Substitutions in a minibinder against a group II intron maturase-specific domain protein

The target was a group II intron maturase-specific domain protein from Chthoniobacter flavus, possibly just one domain of it.

Target sequence: MKERLARWLQSRGLALNETKTRVVQSCESGFEFLGFTFRWQQSKKGTPYVHTEPSPAAKQSLRNRVRELTRRSTTWRVTGQTVHEINQVTRGWGNYFALAHYHRSFRQLNDFVAHRLRQWLWRKHGNRSGKFKHWTNRTLFDTYGLYEMPIRMAS

Starting binder, 68 residues: SKISKEIRRELAAEFFAEMIESAAEALEEADKGDPDDKPKARAKIRIKLAKKVMKAIRKMNRILRKMN

Modelled complex:
Amino acid sequence: MKERLARWLQSRGLALNETKTRVVQSCESGFEFLGFTFRWQQSKKGTPYVHTEPSPAAKQSLRNRVRELTRRSTTWRVTGQTVHEINQVTRGWGNYFALAHYHRSFRQLNDFVAHRLRQWLWRKHGNRSGKFKHWTNRTLFDTYGLYEMPIRMAS
Amino acid sequence: SKISKEIRRELAAEFFAEMIESAAEALEEADKGDPDDKPKARAKIRIKLAKKVMKAIRKMNRILRKMN
């Protein structure tokens, strides 16, 4: 049964010999589809399951869009407008990728987004008195209204 | 048991491969329309397929867990 399935998938093409062989062997190496990476993993009890997460390309796309919104050339904008535009991007991205095992990816990207906004604020206002320390992640999320993609499923 | 776990994995792998093929065919069918006229419709189809695939994966993972 397993060997018949593997032969069937592999016979689907040499163009996908790396990709379609990876569909069968993706139980171990993972493959990308619809912006997700799918990979077979085992729980600590040895139970196999398919792990899903945002693909590297999907994460890079989010980072690139946030970089564009927080470039030096944009510091003339009102802070609230910049935060709103970032939130439009991160809410959409987060809503889609919340379908997956998102915990690690959302944590990493929340930190990236907060860091980008902090740098943007520093460039906009200057940090000669050490005001950069006042823009903690908590301050950015709670006071500035920066969207934080969920890190835990319970809320 | 070890045999039961191996059988479950093989059945799940077959189901997973068939599900991915079916979703890929559906996406390919959706992309055959005029690409310039319906970019929003394609995005909606991709989201719908992503939800179906993820729902199926979650169900498969739950079944694999319950068969101790």

The site was largely hydrophobic. It centred on target strand residues F31, F33, F36, F38, W40, Y49, V50 and T52, flanked by the helical L5, Y96 and L99. The binder covered it with two helices. All structures and binding effects here are computed predictions, not measurements. Each candidate was made from, and compared with, the best design so far, called the baseline.

1. With R58→F, recognition of the target was predicted to continue about unaltered, so the baseline stood. In the binder's second helix, R58 had hydrogen-bonded to the backbone of target L99. Phenylalanine instead lay against target A100 and H101, and this packing may have offset the lost bond.

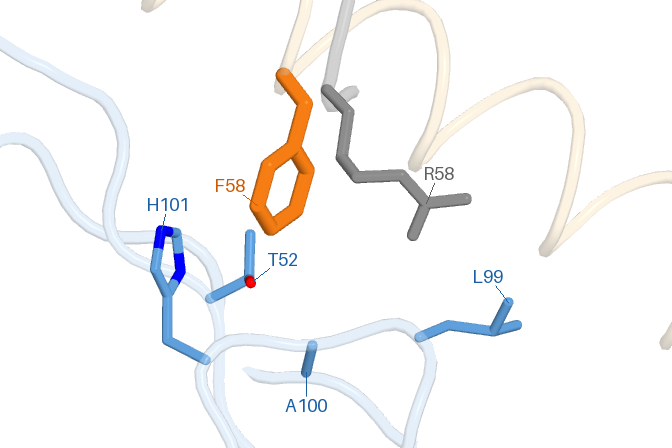
R58→F near target L99, A100 and H101, with the old side chain gray, the new one orange and target residues blue. Each close-up shows one of several predicted models, with close polar atoms joined by dashes; the discussion ignores those that don't recur across predictions.

2. As I read the prediction, A50→L/N61→W was a large loss for binding. In the second helix, A50 had touched target Y96, while N61 had rested on target Y49 and hydrogen-bonded to the backbone of target V50. The candidate had no reliable placement. Either larger side chain might have crowded the interface.

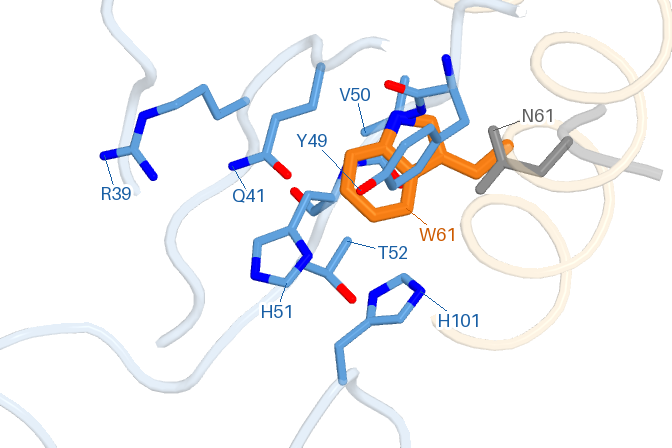
N61→W near target Y49 and V50, with the candidate laid onto the earlier pose.

3. R58→I/N61→W gave a binder predicted to be far looser than the baseline. Both side chains gave up their hydrogen bonds to the target backbone, and the binder shifted. I58 met target V50, and W61 spread over target residues including F31, F38 and W40. Broad hydrophobic contact apparently could not replace the original fit.

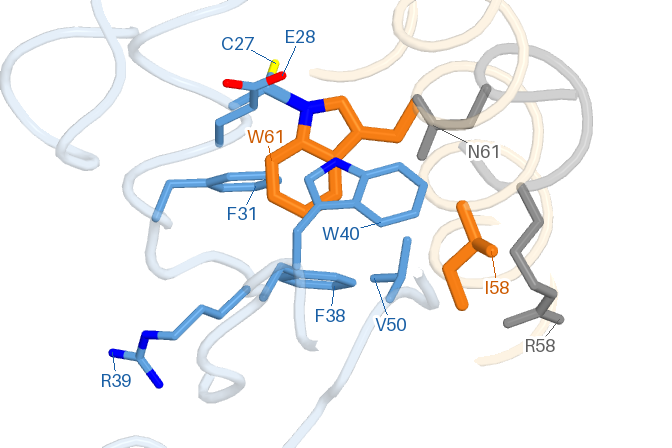
R58→I/N61→W near target F31, F38, W40 and V50, with the old binder laid onto the new pose.

4. Next came N61→M/L64→M, and the computed verdict was a large loss. M61 lay against target F38, W40 and V50 but made no hydrogen bond. Binder position 64 left target W40 for V23, V24 and C27 as the pose moved. The two substitutions' effects could not be separated.

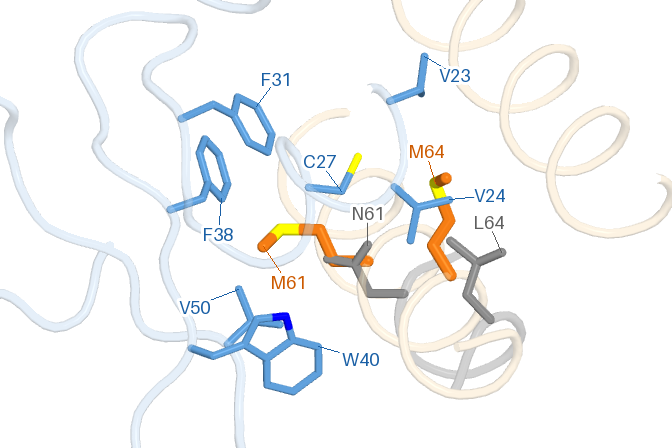
N61→M/L64→M near target V24, C27, F38 and W40, with the old binder laid onto the new pose.

5. The modelled interface for N61→S was far worse than the baseline's. No dependable pose emerged, and this time position 61 alone was responsible. Serine is polar but shorter than asparagine, which suggests that reaching the backbone of target V50 took the right geometry as well as polarity.

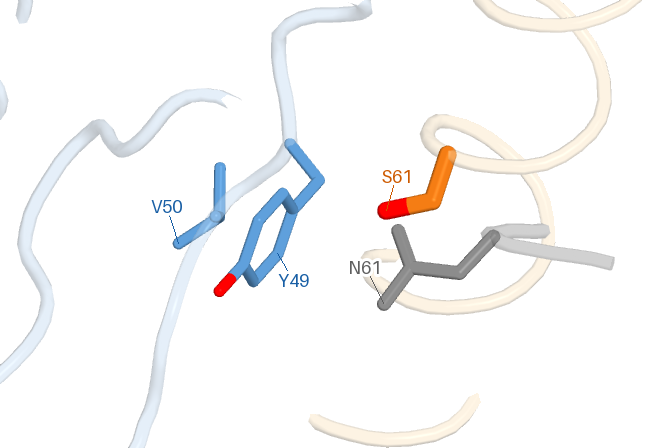
N61→S beside target Y49 and V50.

6. Once E25→N was made, predicted recognition stayed about the same, and the baseline was kept. Neither side chain at this first-helix position made steady contact with the target, which probably explains why removing the charge mattered so little.

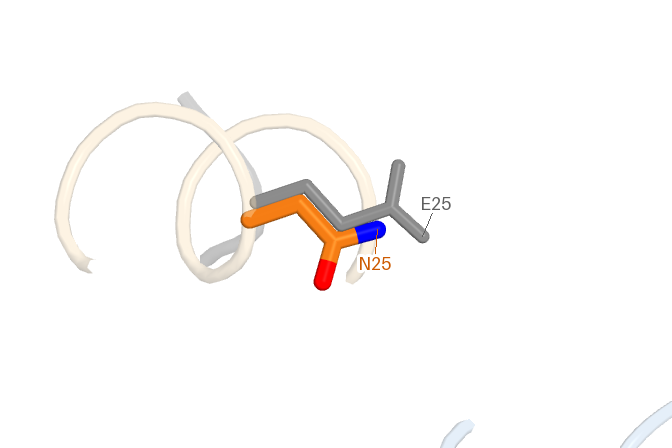
E25→N, with the old binder laid onto the new pose and no target residue close enough to draw.

7. To my eye, F16→R/L64→A was a predicted loss for binding. In the first helix, F16 had nestled against target F31, F38 and V50, whereas arginine lay by target V23 in a shifted pose. A64 still touched target W40, so the lost aromatic packing was the likelier cause.

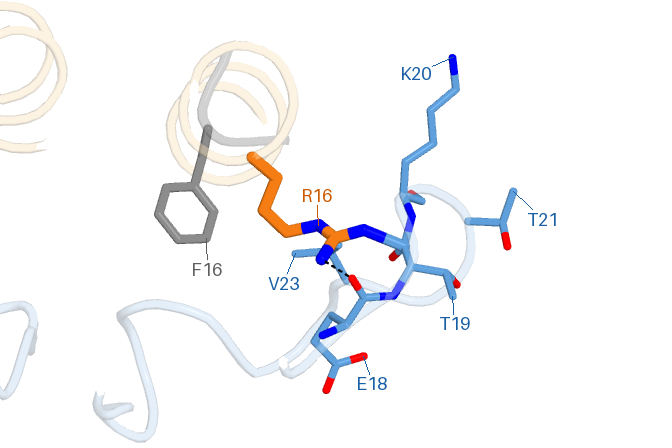
F16→R near target T21 and V23, with the old binder laid onto the new pose.

8. A12→G/M54→R left the binder much looser in the prediction. A12 had only grazed target W40, but M54, in the second helix, had sat among target F36, F38, T52 and L99. The candidate could not be placed reliably. A charge in that hydrophobic pocket was a plausible cause, though glycine may also have destabilized the first helix.

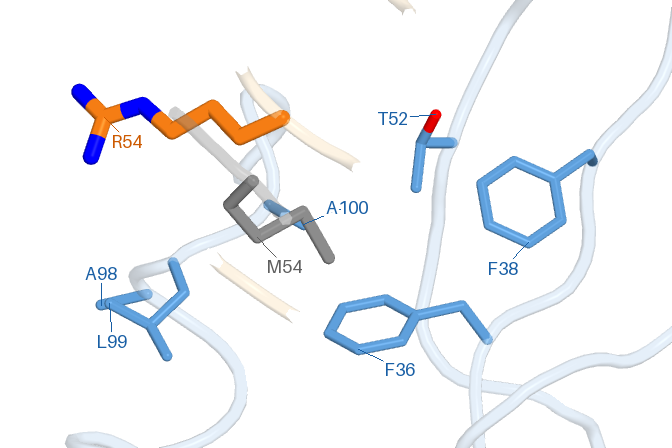
M54→R among target F36, F38, T52 and L99.

9. F16→R was assessed alone, and the predicted verdict was a loss. Arginine abandoned the hydrophobic cluster and scarcely reached target V24. The shifted binder gained a salt bridge from its R8 to target E28, yet this evidently did not repay the loss of the phenyl ring.

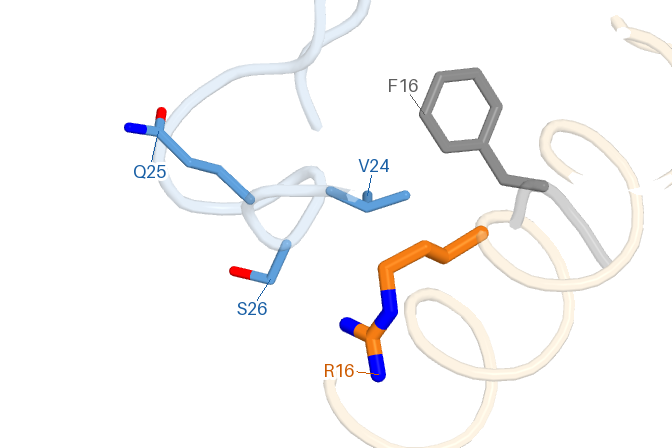
F16→R near target V24, Q25 and S26, with the old binder laid onto the new pose.

10. For A12→M/A23→K, the modelled interface was better than the baseline's, and this candidate became the new baseline. Both positions lay in the first helix. Where A12 had hardly met target W40, methionine reached target C27, W40 and V50. K23 kept alanine's contact with target F33 and added L34. The pose shifted, and binder E14 formed a salt bridge with target K20. Longer side chains probably covered more hydrophobic surface, but neither substitution could be credited alone.

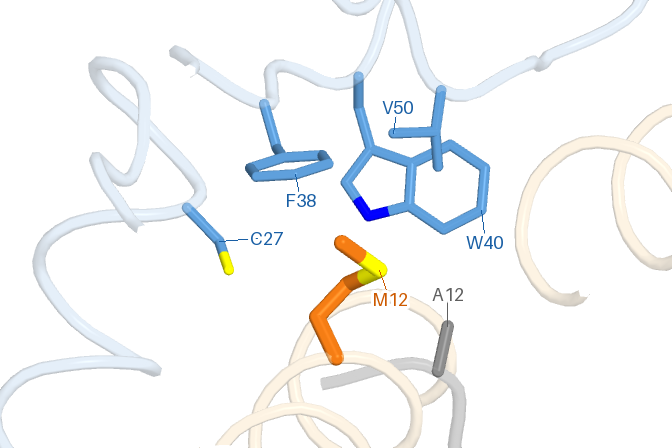
A12→M near target C27, F38, W40 and V50, with the old binder laid onto the new pose.

11. With I20→E added, recognition was predicted to improve, and the substitution was carried forward. In the first helix, I20 had touched target T19, F31 and F33, while glutamate kept only F33. The binder moved again and lost the E14 salt bridge. However, its R8 gained a backbone hydrogen bond to target W40, and its I3 and L11 met target M1 and L9, respectively. The local contacts did not explain the gain, which may have come from this repositioning.

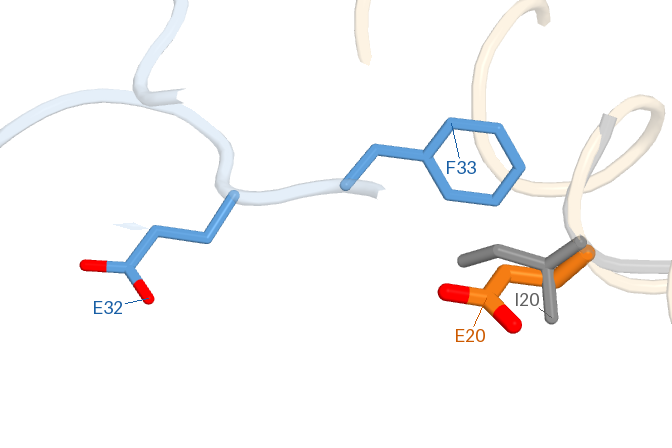
I20→E near target E32 and F33, with the old binder laid onto the new pose.

12. I took F16→R/D31→E to be a loss for predicted binding. In this baseline F16 contacted target F31, F33 and F38, and arginine retained only F31 as the pose shifted. Binder position 31 had no steady target contact before or after, which pointed to position 16.

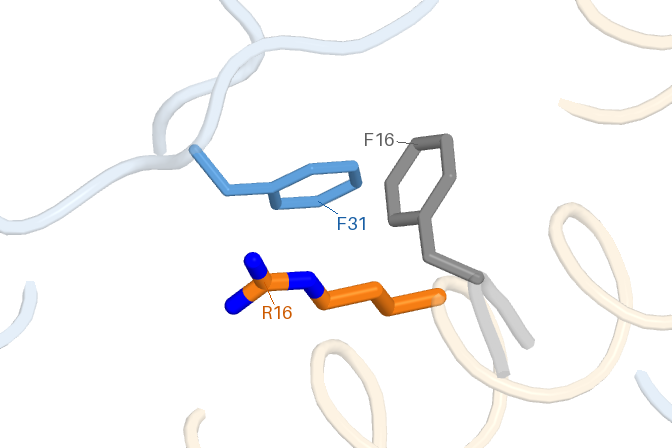
F16→R beside target F31, with the old binder laid onto the new pose.

13. F16→R by itself gave a binder expected to be looser than the baseline. Again only the contact with target F31 survived at that position, so D31→E was not needed for a loss. The target's aromatic patch appeared to prefer a ring to a charged group in this pose too.

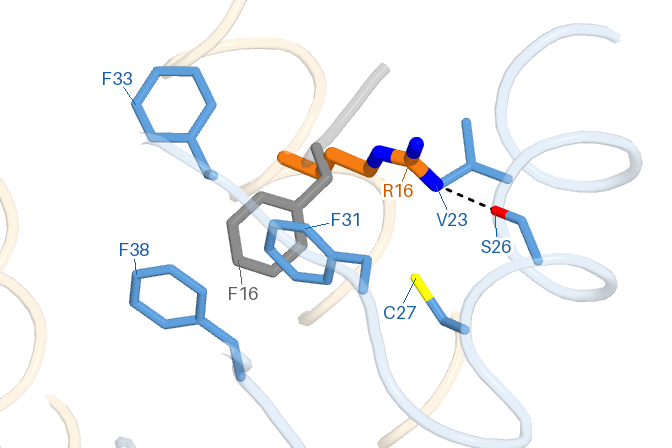
F16→R near target F31, F33 and F38.

14. I57→A followed, and the computed verdict was a loss. From the second helix, I57 had reached target F38 and V50, but alanine held no steady contact. Binder F16 also lost touch with target F33 and F38. The smaller side chain probably left a gap in the core of the interface.

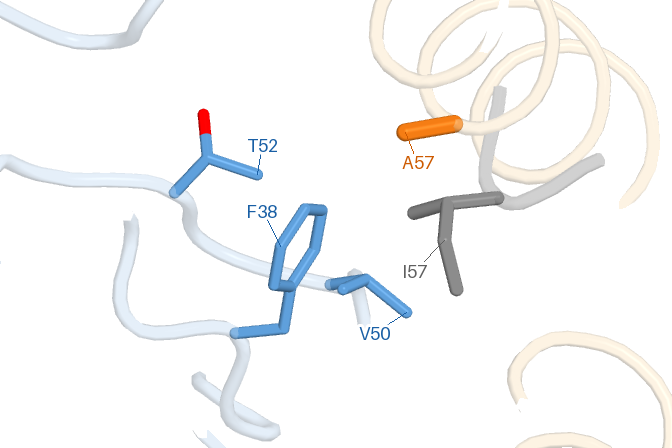
I57→A near target F38, V50 and T52.

15. The predicted interface for R8→M/F16→R was worse than the baseline's. In the first helix, M8 preserved arginine's contacts with target W40 and P48, along with the backbone hydrogen bond to W40. R16 again kept only target F31, making it the more likely source of the loss.

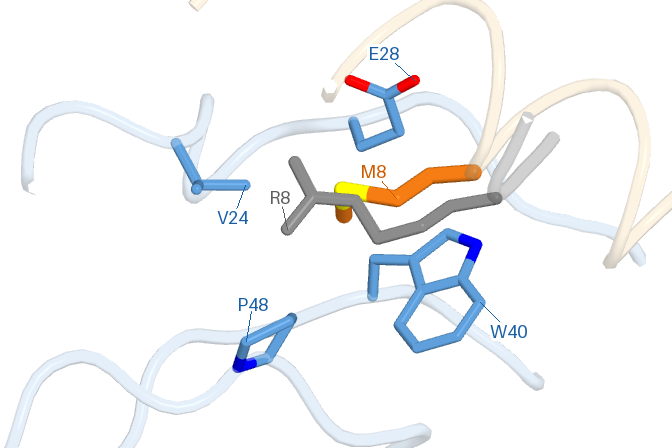
R8→M near target W40 and P48, with the old binder laid onto the new pose.

16. When L49→G/N61→Q was made, modelled recognition deteriorated sharply. Binder L49, in the second helix, had only brushed target L34, while N61 still bonded to the backbone of target V50. No trustworthy pose was found. Glutamine keeps the amide but may have been too long, and glycine may have weakened the helix.

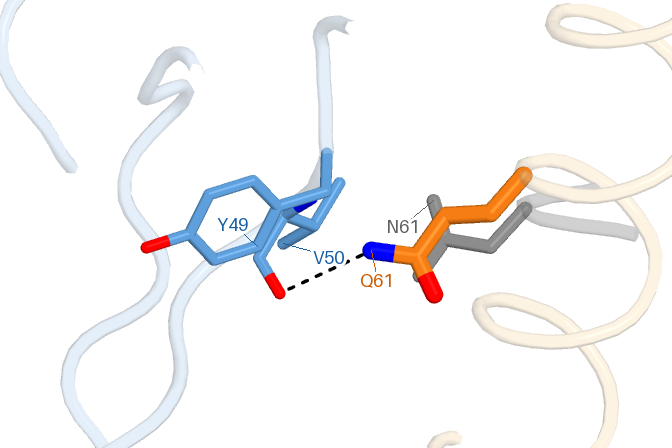
N61→Q beside target Y49 and V50.

17. As I see it, A13→K/E20→M was a predicted loss for binding. In the first helix, A13 had sat against target F31, whereas lysine merely skimmed target T21. M20 touched target F33, as glutamate had. Lysine may have been too large for its place, but reversing the helpful change to glutamate could also have contributed.

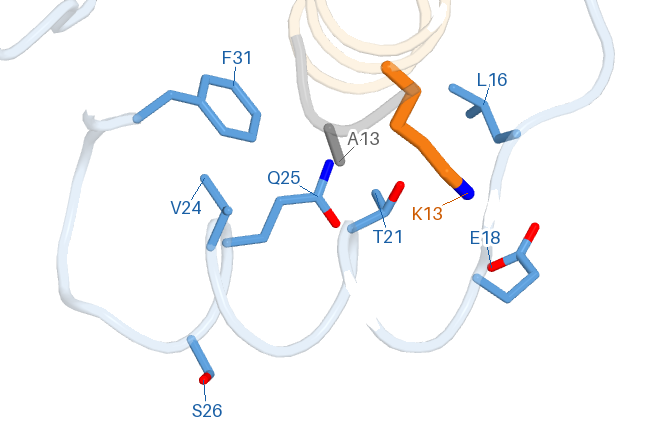
A13→K near target T21, V24 and F31.

The best design overall was candidate 11, carrying A12→M/I20→E/A23→K. It was predicted to bind far better than the starting design, and its interface was modelled with confidence.

Final sequence: SKISKEIRRELMAEFFAEMEESKAEALEEADKGDPDDKPKARAKIRIKLAKKVMKAIRKMNRILRKMN

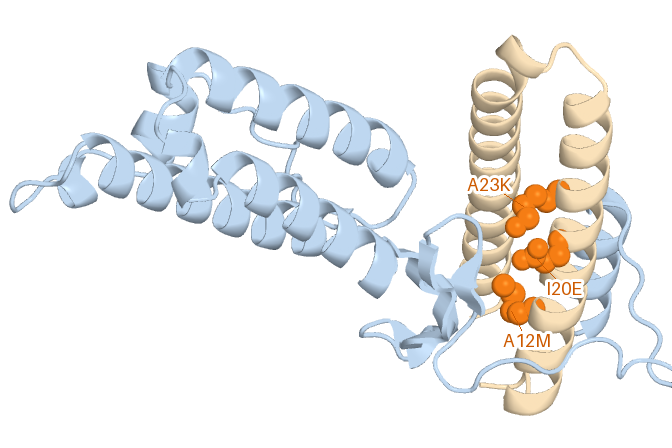
The whole final complex, with the target pale blue, the binder pale orange and the side chains that differ from the start as orange spheres.

Against this target, the predictions favored a hydrophobic core on the strands, joined by a precisely placed polar contact. In the binder's second helix, that meant asparagine at 61 for the backbone of target V50, a substantial aliphatic side chain at 57 for target F38 and V50, and probably methionine at 54 for the pocket by target F36 and L99. In the first helix, they favored phenylalanine at 16 for the target's aromatic patch and glutamate at 20 beside target F33. Methionine at 12 and lysine at 23 were favored as a pair. Binder positions 25 and 58 tolerated the single substitutions tried. The changes to avoid were replacing N61, putting arginine at 16 and shrinking I57, with less certain warnings against arginine at 54 and lysine at 13.